Student: What is the target, and where does the binder sit?

Tutor: It is a VapC family toxin from a bacterial type II toxin-antitoxin system. The site is mostly helical, mixing charged and hydrophobic side chains.

Student: The target sequence is: MGEIEVRILATLRKYHFVGVDTMGFIYHFEKNENYQPFTTVLFDSIESGAIKAVTSIITLLEVLVRPKKERNKHLVEEYKFLLQTFPNLEMVSLDEKTADIASSLRAEYNIKTGDAFQVASSILAGAKAFVTNEPSLKRIDRLDIIIMKEVLGI

The starting minibinder, 87 residues long, is: QDDDESNDELEERANDVLDEIEELAKKDKSLQKYYDLFKQFYESAMEALEEAGGDPDASSELRRRLRRFIKFSQKFLRQKRRRLARR

Folding the sequences together gives this model.
Amino acid sequence: MGEIEVRILATLRKYHFVGVDTMGFIYHFEKNENYQPFTTVLFDSIESGAIKAVTSIITLLEVLVRPKKERNKHLVEEYKFLLQTFPNLEMVSLDEKTADIASSLRAEYNIKTGDAFQVASSILAGAKAFVTNEPSLKRIDRLDIIIMKEVLGI
Amino acid sequence: QDDDESNDELEERANDVLDEIEELAKKDKSLQKYYDLFKQFYESAMEALEEAGGDPDASSELRRRLRRFIKFSQKFLRQKRRRLARR
């Protein structure tokens, strides 16, 4: 195990249950060369059950955009399958409780609607941290914010 | 592990798992959407494998995706059977 993987595991090991932003899935599914070291450890940890994860249904919306633009029907079906069957990963729908919390997050921290719903979904599910690559979310003090590029040192 | 498994053997394993999910969905209607999802993925994967036509790189990637389908489906079945066995 390399030095960077040890750092990532040490960061994730602090938590039993994490929320995962859309970009975590995008970087993983598209095998982004800069972030794949993080997302590989993250998703291996979720698959094994070392941690649990939650994401908003907004993640499904966003991961399907590029395959649909490319008319890649097989990849569309694969992503639908992966998101809904991935071990120890819960994808949650938006409801009134989520919208209420998301509106408070937007009012207090002036964050984008999609980010507000992702964070709200994580809070409602009881996640202890939120994995993202948006540094502005660090000002949220409702749960710990893990910034992928900071952990990777890039 | 199963890297030298034939396409016919892989298809048989995938189809067996899909049949198990179908039987479980008959017992628990809330699982019907998962059966539909698994079936759609299975059919898409088998079609993609046929379309690859023996291109080694494309076939190798598609076979890995199908093995992941089988692995996740088996974990899903074990989890759901345990929940149904609890009362």

How do they meet?

Tutor: The binder's second and third helices lie against a target stretch that includes His74, Glu78, Phe81 and Leu82. Every structure and outcome here is computed by a prediction model, with no binding measured.

Student: What happens on changing the binder's serine 73 to alanine?

Tutor: The variant is predicted to bind more tightly and becomes the current lead. Ser73, in the third helix, only grazes the target's Phe81, and alanine makes no steady contact. Alanine favors helices, which may be the benefit.

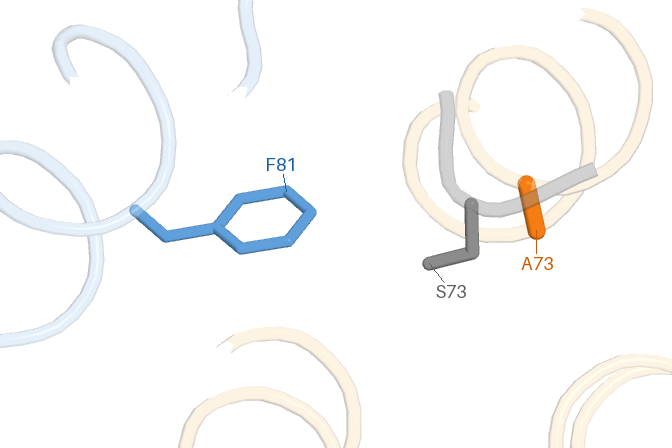
Serine 73 to alanine near the target's Phe81, with the old side chain gray, the new one orange and target residues blue. Here and below, any dashes link polar atoms that lie close in one sampled model; the text counts only contacts that most of the models share.

Student: And phenylalanine 69 to valine, in the same helix?

Tutor: Tighter binding is predicted again, so valine is kept. Phe69 rests only on the target's Phe81, whereas valine reaches Glu78, Phe81 and Leu82. The smaller hydrophobic group may let the helices settle differently, and the binder's Tyr34 now meets the target's Thr85.

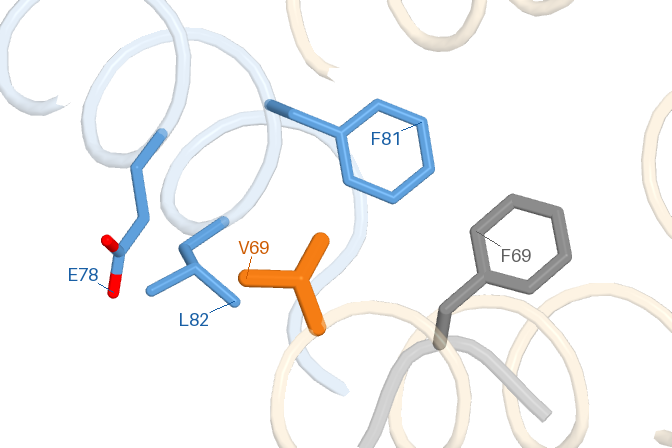
Phenylalanine 69 to valine, with the target's Glu78, Phe81 and Leu82.

Student: How about alanine 45 to threonine with alanine 73 to leucine?

Tutor: This variant is less likely to bind, by the model, and is dropped. Position 45, in the second helix, skims the target's His74 either way. Ala73 by now touches the target's Phe81, as does leucine, but the binder's Phe72 loses the target's Leu82 and Phe86. Crowding is plausible, though either substitution could be responsible.

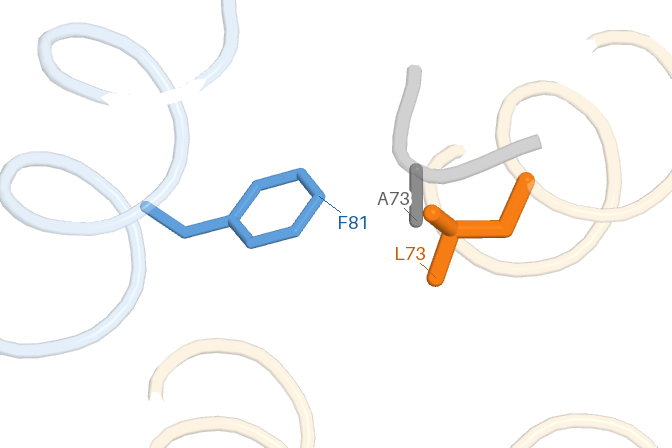
Alanine 73 to leucine beside the target's Phe81.

Student: What about phenylalanine 38 to glutamine with leucine 62 to glutamate?

Tutor: The model makes binding far less likely, and neither is kept. In the current lead, Phe38 in the second helix lies against the target's Phe81, and Leu62 in the third against His74. The variant has no reliable placement. Losing hydrophobic cover probably matters, but the two effects cannot be separated.

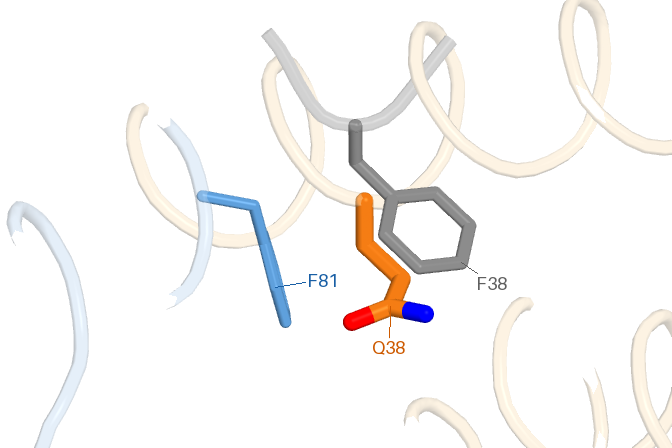
Phenylalanine 38 to glutamine, with the target's Phe81.

Student: Glutamate 23 to aspartate?

Tutor: Predicted binding is about the same, so the current lead stands. This first-helix position keeps its charge and has no steady target contact in either form.

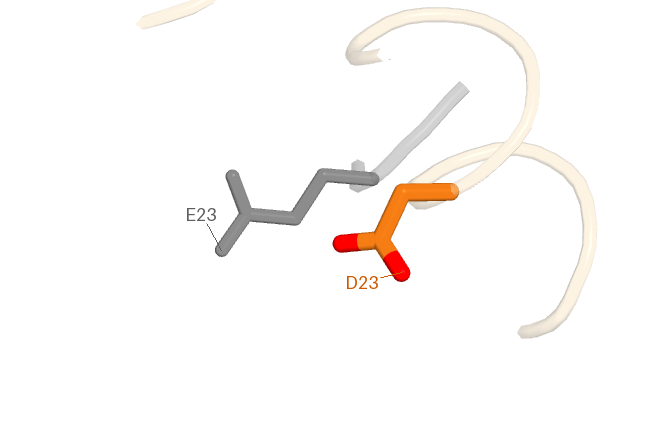
Glutamate 23 to aspartate, with no target residue near enough to draw.

Student: Does glutamine 40 to aspartate matter?

Tutor: It leaves predicted binding essentially unchanged and is not adopted. Gln40, in the second helix, brushes the target's Glu77. Aspartate presses against it, bringing negative charges together, and the added contact may offset the repulsion.

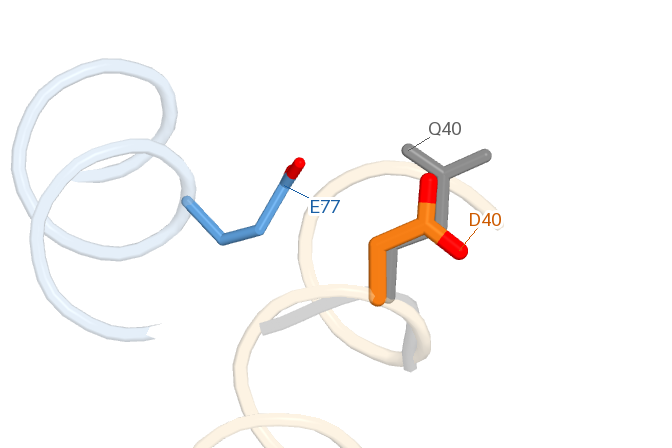
Glutamine 40 to aspartate beside the target's Glu77.

Student: What does phenylalanine 72 to glutamine do?

Tutor: It is predicted to bind more tightly and becomes the current lead. Phe72, in the third helix, lies against the target's Glu47, Leu82 and Phe86. Glutamine keeps the latter two, reaches Pro87, and hydrogen bonds to Thr85 and the Leu82 backbone. Its amide seems to satisfy polar groups that a phenyl ring cannot.

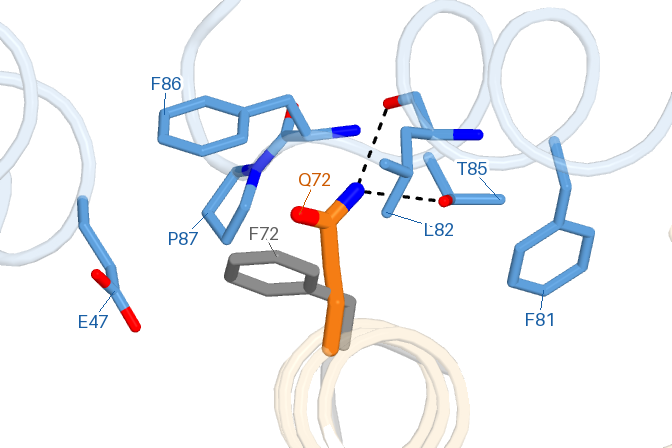
Phenylalanine 72 to glutamine among the target's Glu47, Phe81, Leu82, Thr85, Phe86 and Pro87.

Student: And phenylalanine 41 to asparagine?

Tutor: Predicted binding is much weaker, so phenylalanine stays. From the second helix, its ring covers the target's Glu77 and Glu78. Asparagine offers just a hydrogen bond to the Glu77 backbone, while the binder's Ala48 and Val69 lose the target's His74 and Leu82, respectively. The ring probably supports the surrounding packing.

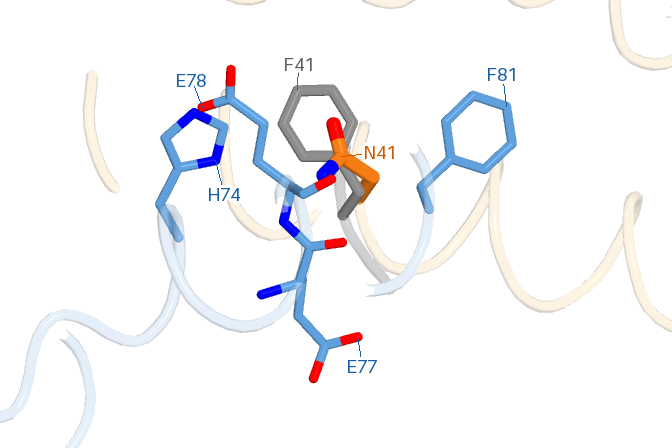
Phenylalanine 41 to asparagine, with the target's His74, Glu77, Glu78 and Phe81.

Student: How does tyrosine 34 to arginine fare?

Tutor: It is far less likely to bind, by the model, and is set aside. Tyr34, in the second helix, lies across the target's Gln84 and Thr85. Arginine trades that for a hydrogen bond to the Gln84 backbone, apparently a poor substitute for a broad ring.

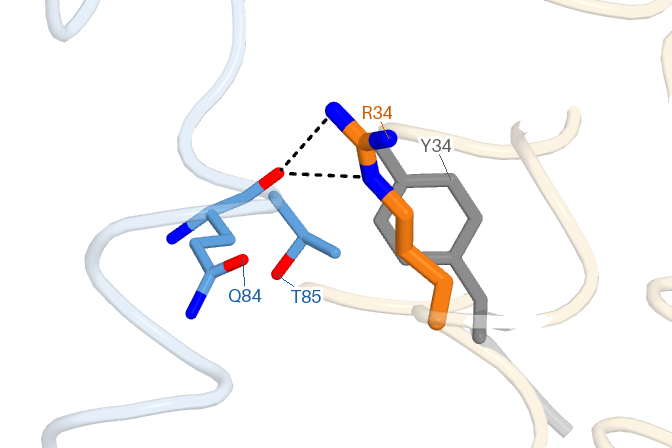
Tyrosine 34 to arginine beside the target's Gln84 and Thr85.

Student: What about leucine 62 to tyrosine?

Tutor: The prediction hardly moves, and leucine is retained. Both side chains rest on the target's His74, so an aromatic ring seems an adequate replacement.

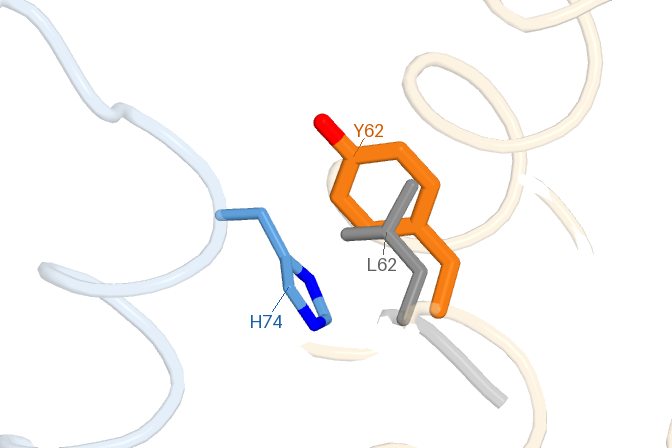
Leucine 62 to tyrosine against the target's His74.

Student: And leucine 62 to alanine?

Tutor: Binding becomes far less likely, by the model, so Leu62 stays. Where leucine meets the target's His74, alanine offers only a methyl group, and the binder cannot be placed with confidence. With tyrosine tolerated, this suggests a need for largely nonpolar bulk, which would also fit the earlier variant containing glutamate here.

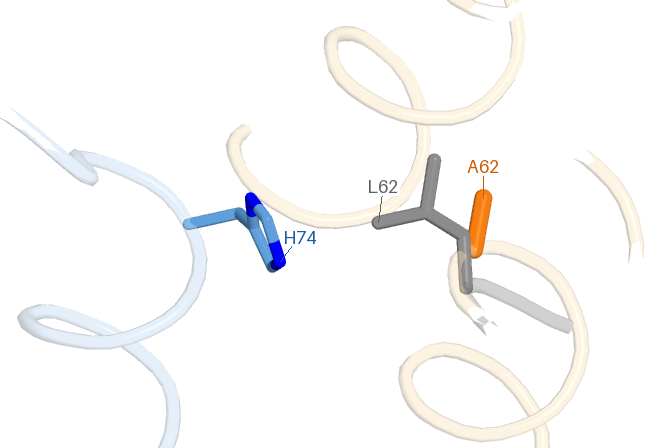
Leucine 62 to alanine near the target's His74, with the variant overlaid on the earlier design's pose.

Student: What comes of isoleucine 21 to leucine, serine 44 to alanine and lysine 71 to arginine together?

Tutor: The variant is predicted to bind more tightly, and all three carry forward. Positions 21 and 71, in the first and third helices, have no steady target contact before or after. In the second helix, Ser44 touches the target's His74, while alanine also meets Lys73 and Glu77. That snugger fit may help, but no substitution is isolated.

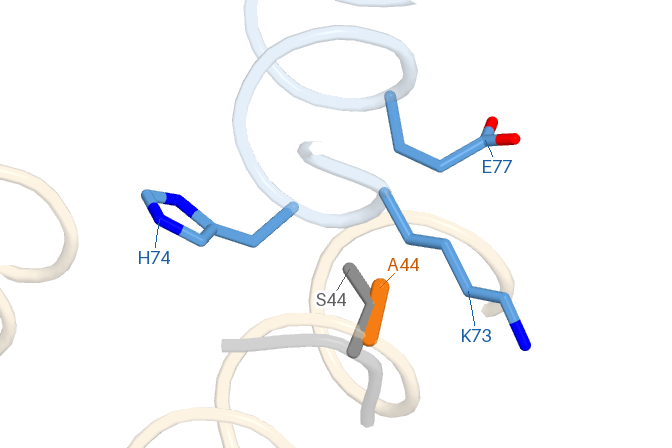
Serine 44 to alanine, with the target's Lys73, His74 and Glu77.

Student: Tyrosine 34 to asparagine?

Tutor: Much weaker binding is predicted, and tyrosine remains. Its packing against the target's Gln84 and Thr85 dwindles to glancing contact with those residues and Phe81. The binder's Lys33 gains a hydrogen bond to Gln84, but as with arginine, polar bonding seems unable to replace the ring.

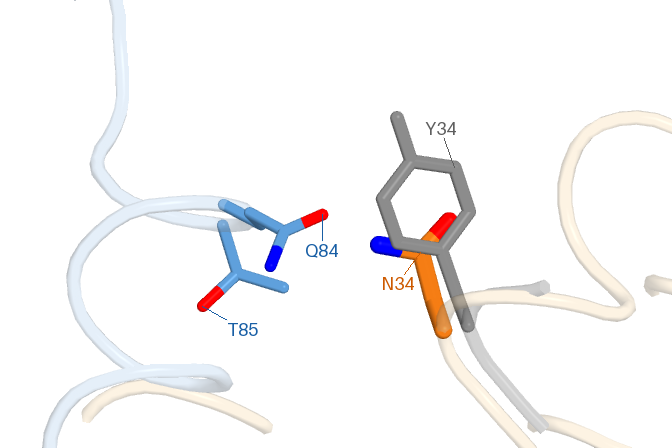
Tyrosine 34 to asparagine near the target's Gln84 and Thr85.

Student: How about tyrosine 34 to phenylalanine with arginine 65 to glutamine?

Tutor: This pair is predicted to bind more weakly and is not kept. Phe34 holds the target's Thr85 but exchanges Gln84 for Phe81. In the third helix, Arg65 packs against the target's Glu78 and forms a salt bridge with it. Glutamine keeps the packing but substitutes hydrogen bonds to His74 and Glu78. The cost could come from either position.

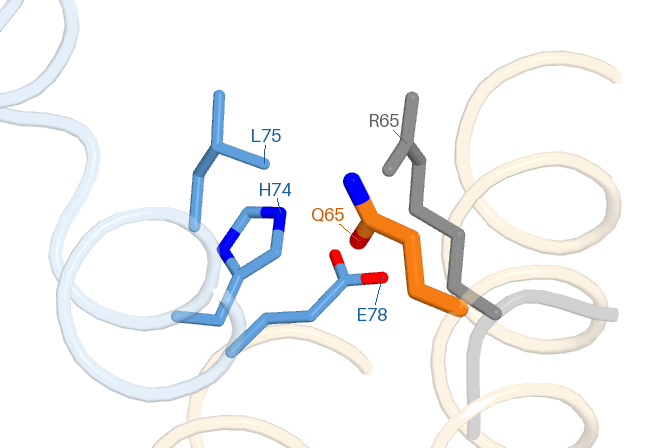
Arginine 65 to glutamine, with the target's His74, Leu75 and Glu78.

Student: And arginine 65 to phenylalanine alone?

Tutor: The model predicts far weaker binding, so the current lead holds. The ring lies against the target's His74 and Glu78 but cannot bond to the carboxylate as arginine does. Covering that charge with a nonpolar group is probably costly, even though the binder's Arg68 picks up a salt bridge to it.

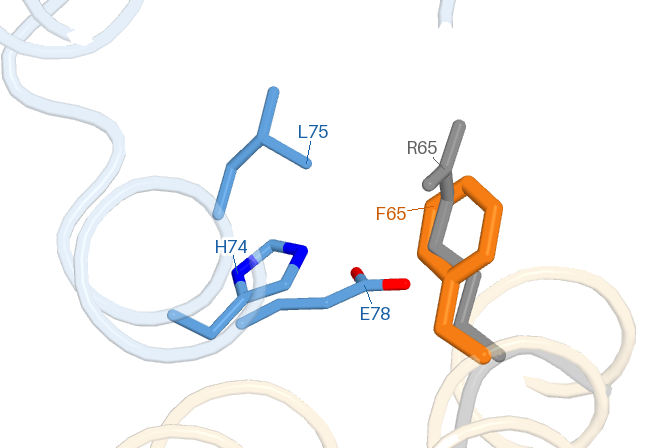
Arginine 65 to phenylalanine, with the target's His74, Leu75 and Glu78.

Student: What about arginine 65 to histidine with lysine 75 to isoleucine?

Tutor: This variant is predicted to bind more tightly and becomes the current lead. Histidine gives up the salt bridge, yet packs against the target's His74 and Glu78 and hydrogen bonds to Glu78. Farther along that helix, isoleucine replaces a salt bridge to the target's Glu47 with packing. The binder's Arg68 gains the target's Glu78, Leu82 and Phe29 backbone. A ring that can hydrogen bond may suit position 65, but neither substitution can take sole credit.

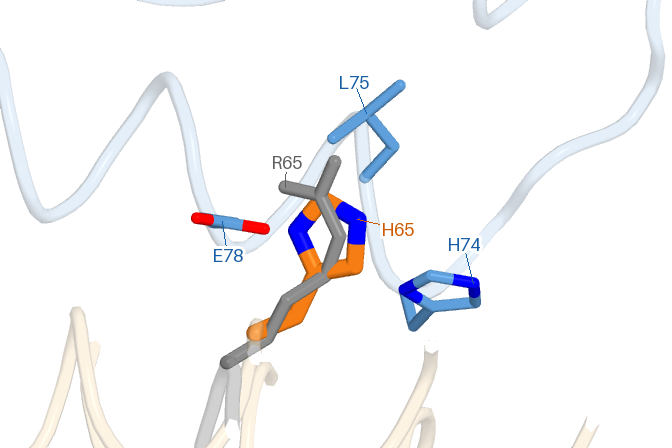
Arginine 65 to histidine, with the target's His74, Leu75 and Glu78.

Student: And glutamine 40 to aspartate, arginine 64 to glutamine and glutamine 79 to arginine?

Tutor: Predicted binding is about level, so none is adopted. Like Gln40, Asp40 touches the target's Glu77, but it brings a like charge. In the third helix, Gln64 removes a positive charge near the target's Lys31. Gln79 only skims the target's Asn88, whereas arginine hydrogen bonds to it and rests on Pro87. These effects may cancel, or each may be small.

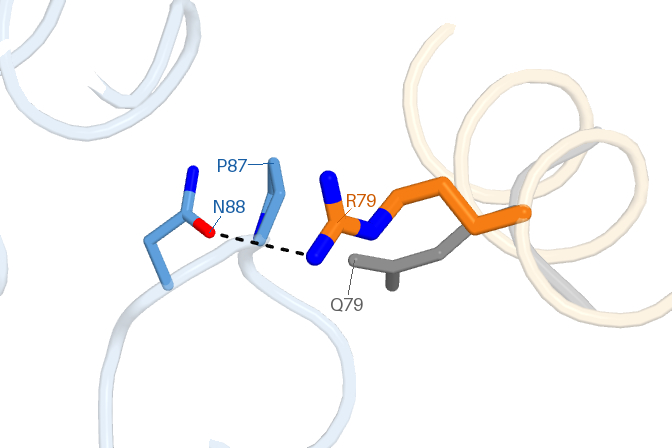
Glutamine 79 to arginine beside the target's Pro87 and Asn88.

Student: Which design is best overall?

Tutor: The variant that introduces His65 and Ile75, which also carries Leu21, Ala44, Val69, Arg71, Gln72 and Ala73. It is predicted to bind much more tightly than the start, with a confidently modelled interface.

Its sequence is: QDDDESNDELEERANDVLDELEELAKKDKSLQKYYDLFKQFYEAAMEALEEAGGDPDASSELRRHLRRVIRQAQIFLRQKRRRLARR

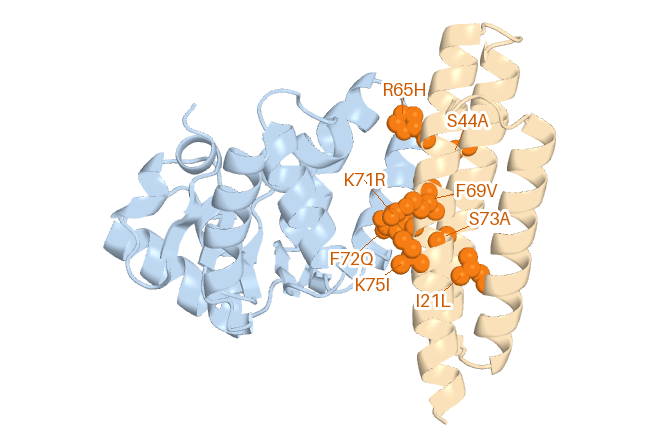
The final complex, with the target pale blue, the binder pale orange and side chains that differ from the start as orange spheres.

Student: So what does this target want from a binder?

Tutor: The predictions favor substantial packing at three binder positions: Tyr34 over the target's Gln84 and Thr85, Phe41 over Glu77 and Glu78, and leucine or tyrosine at 62 against His74. The binder's Phe38 against the target's Phe81 may matter too, though it is never changed alone.

Around the target's Phe81, they also favor compact binder residues, Val69 and Ala73. Polar groups suit places with a partner: the binder's Gln72 for the target's Thr85 and Leu82 backbone, and arginine or histidine at 65, supported by Arg68, for the target's Glu78. The binder's Ala44, His65 and Ile75 are favored only as parts of combinations.

The predictions argue against arginine or asparagine at binder position 34, asparagine at 41, alanine at 62 and phenylalanine at 65. Above all, avoid giving up broad packing for a lone hydrogen bond, or covering the target's Glu78 from position 65 with a ring that cannot bond to it.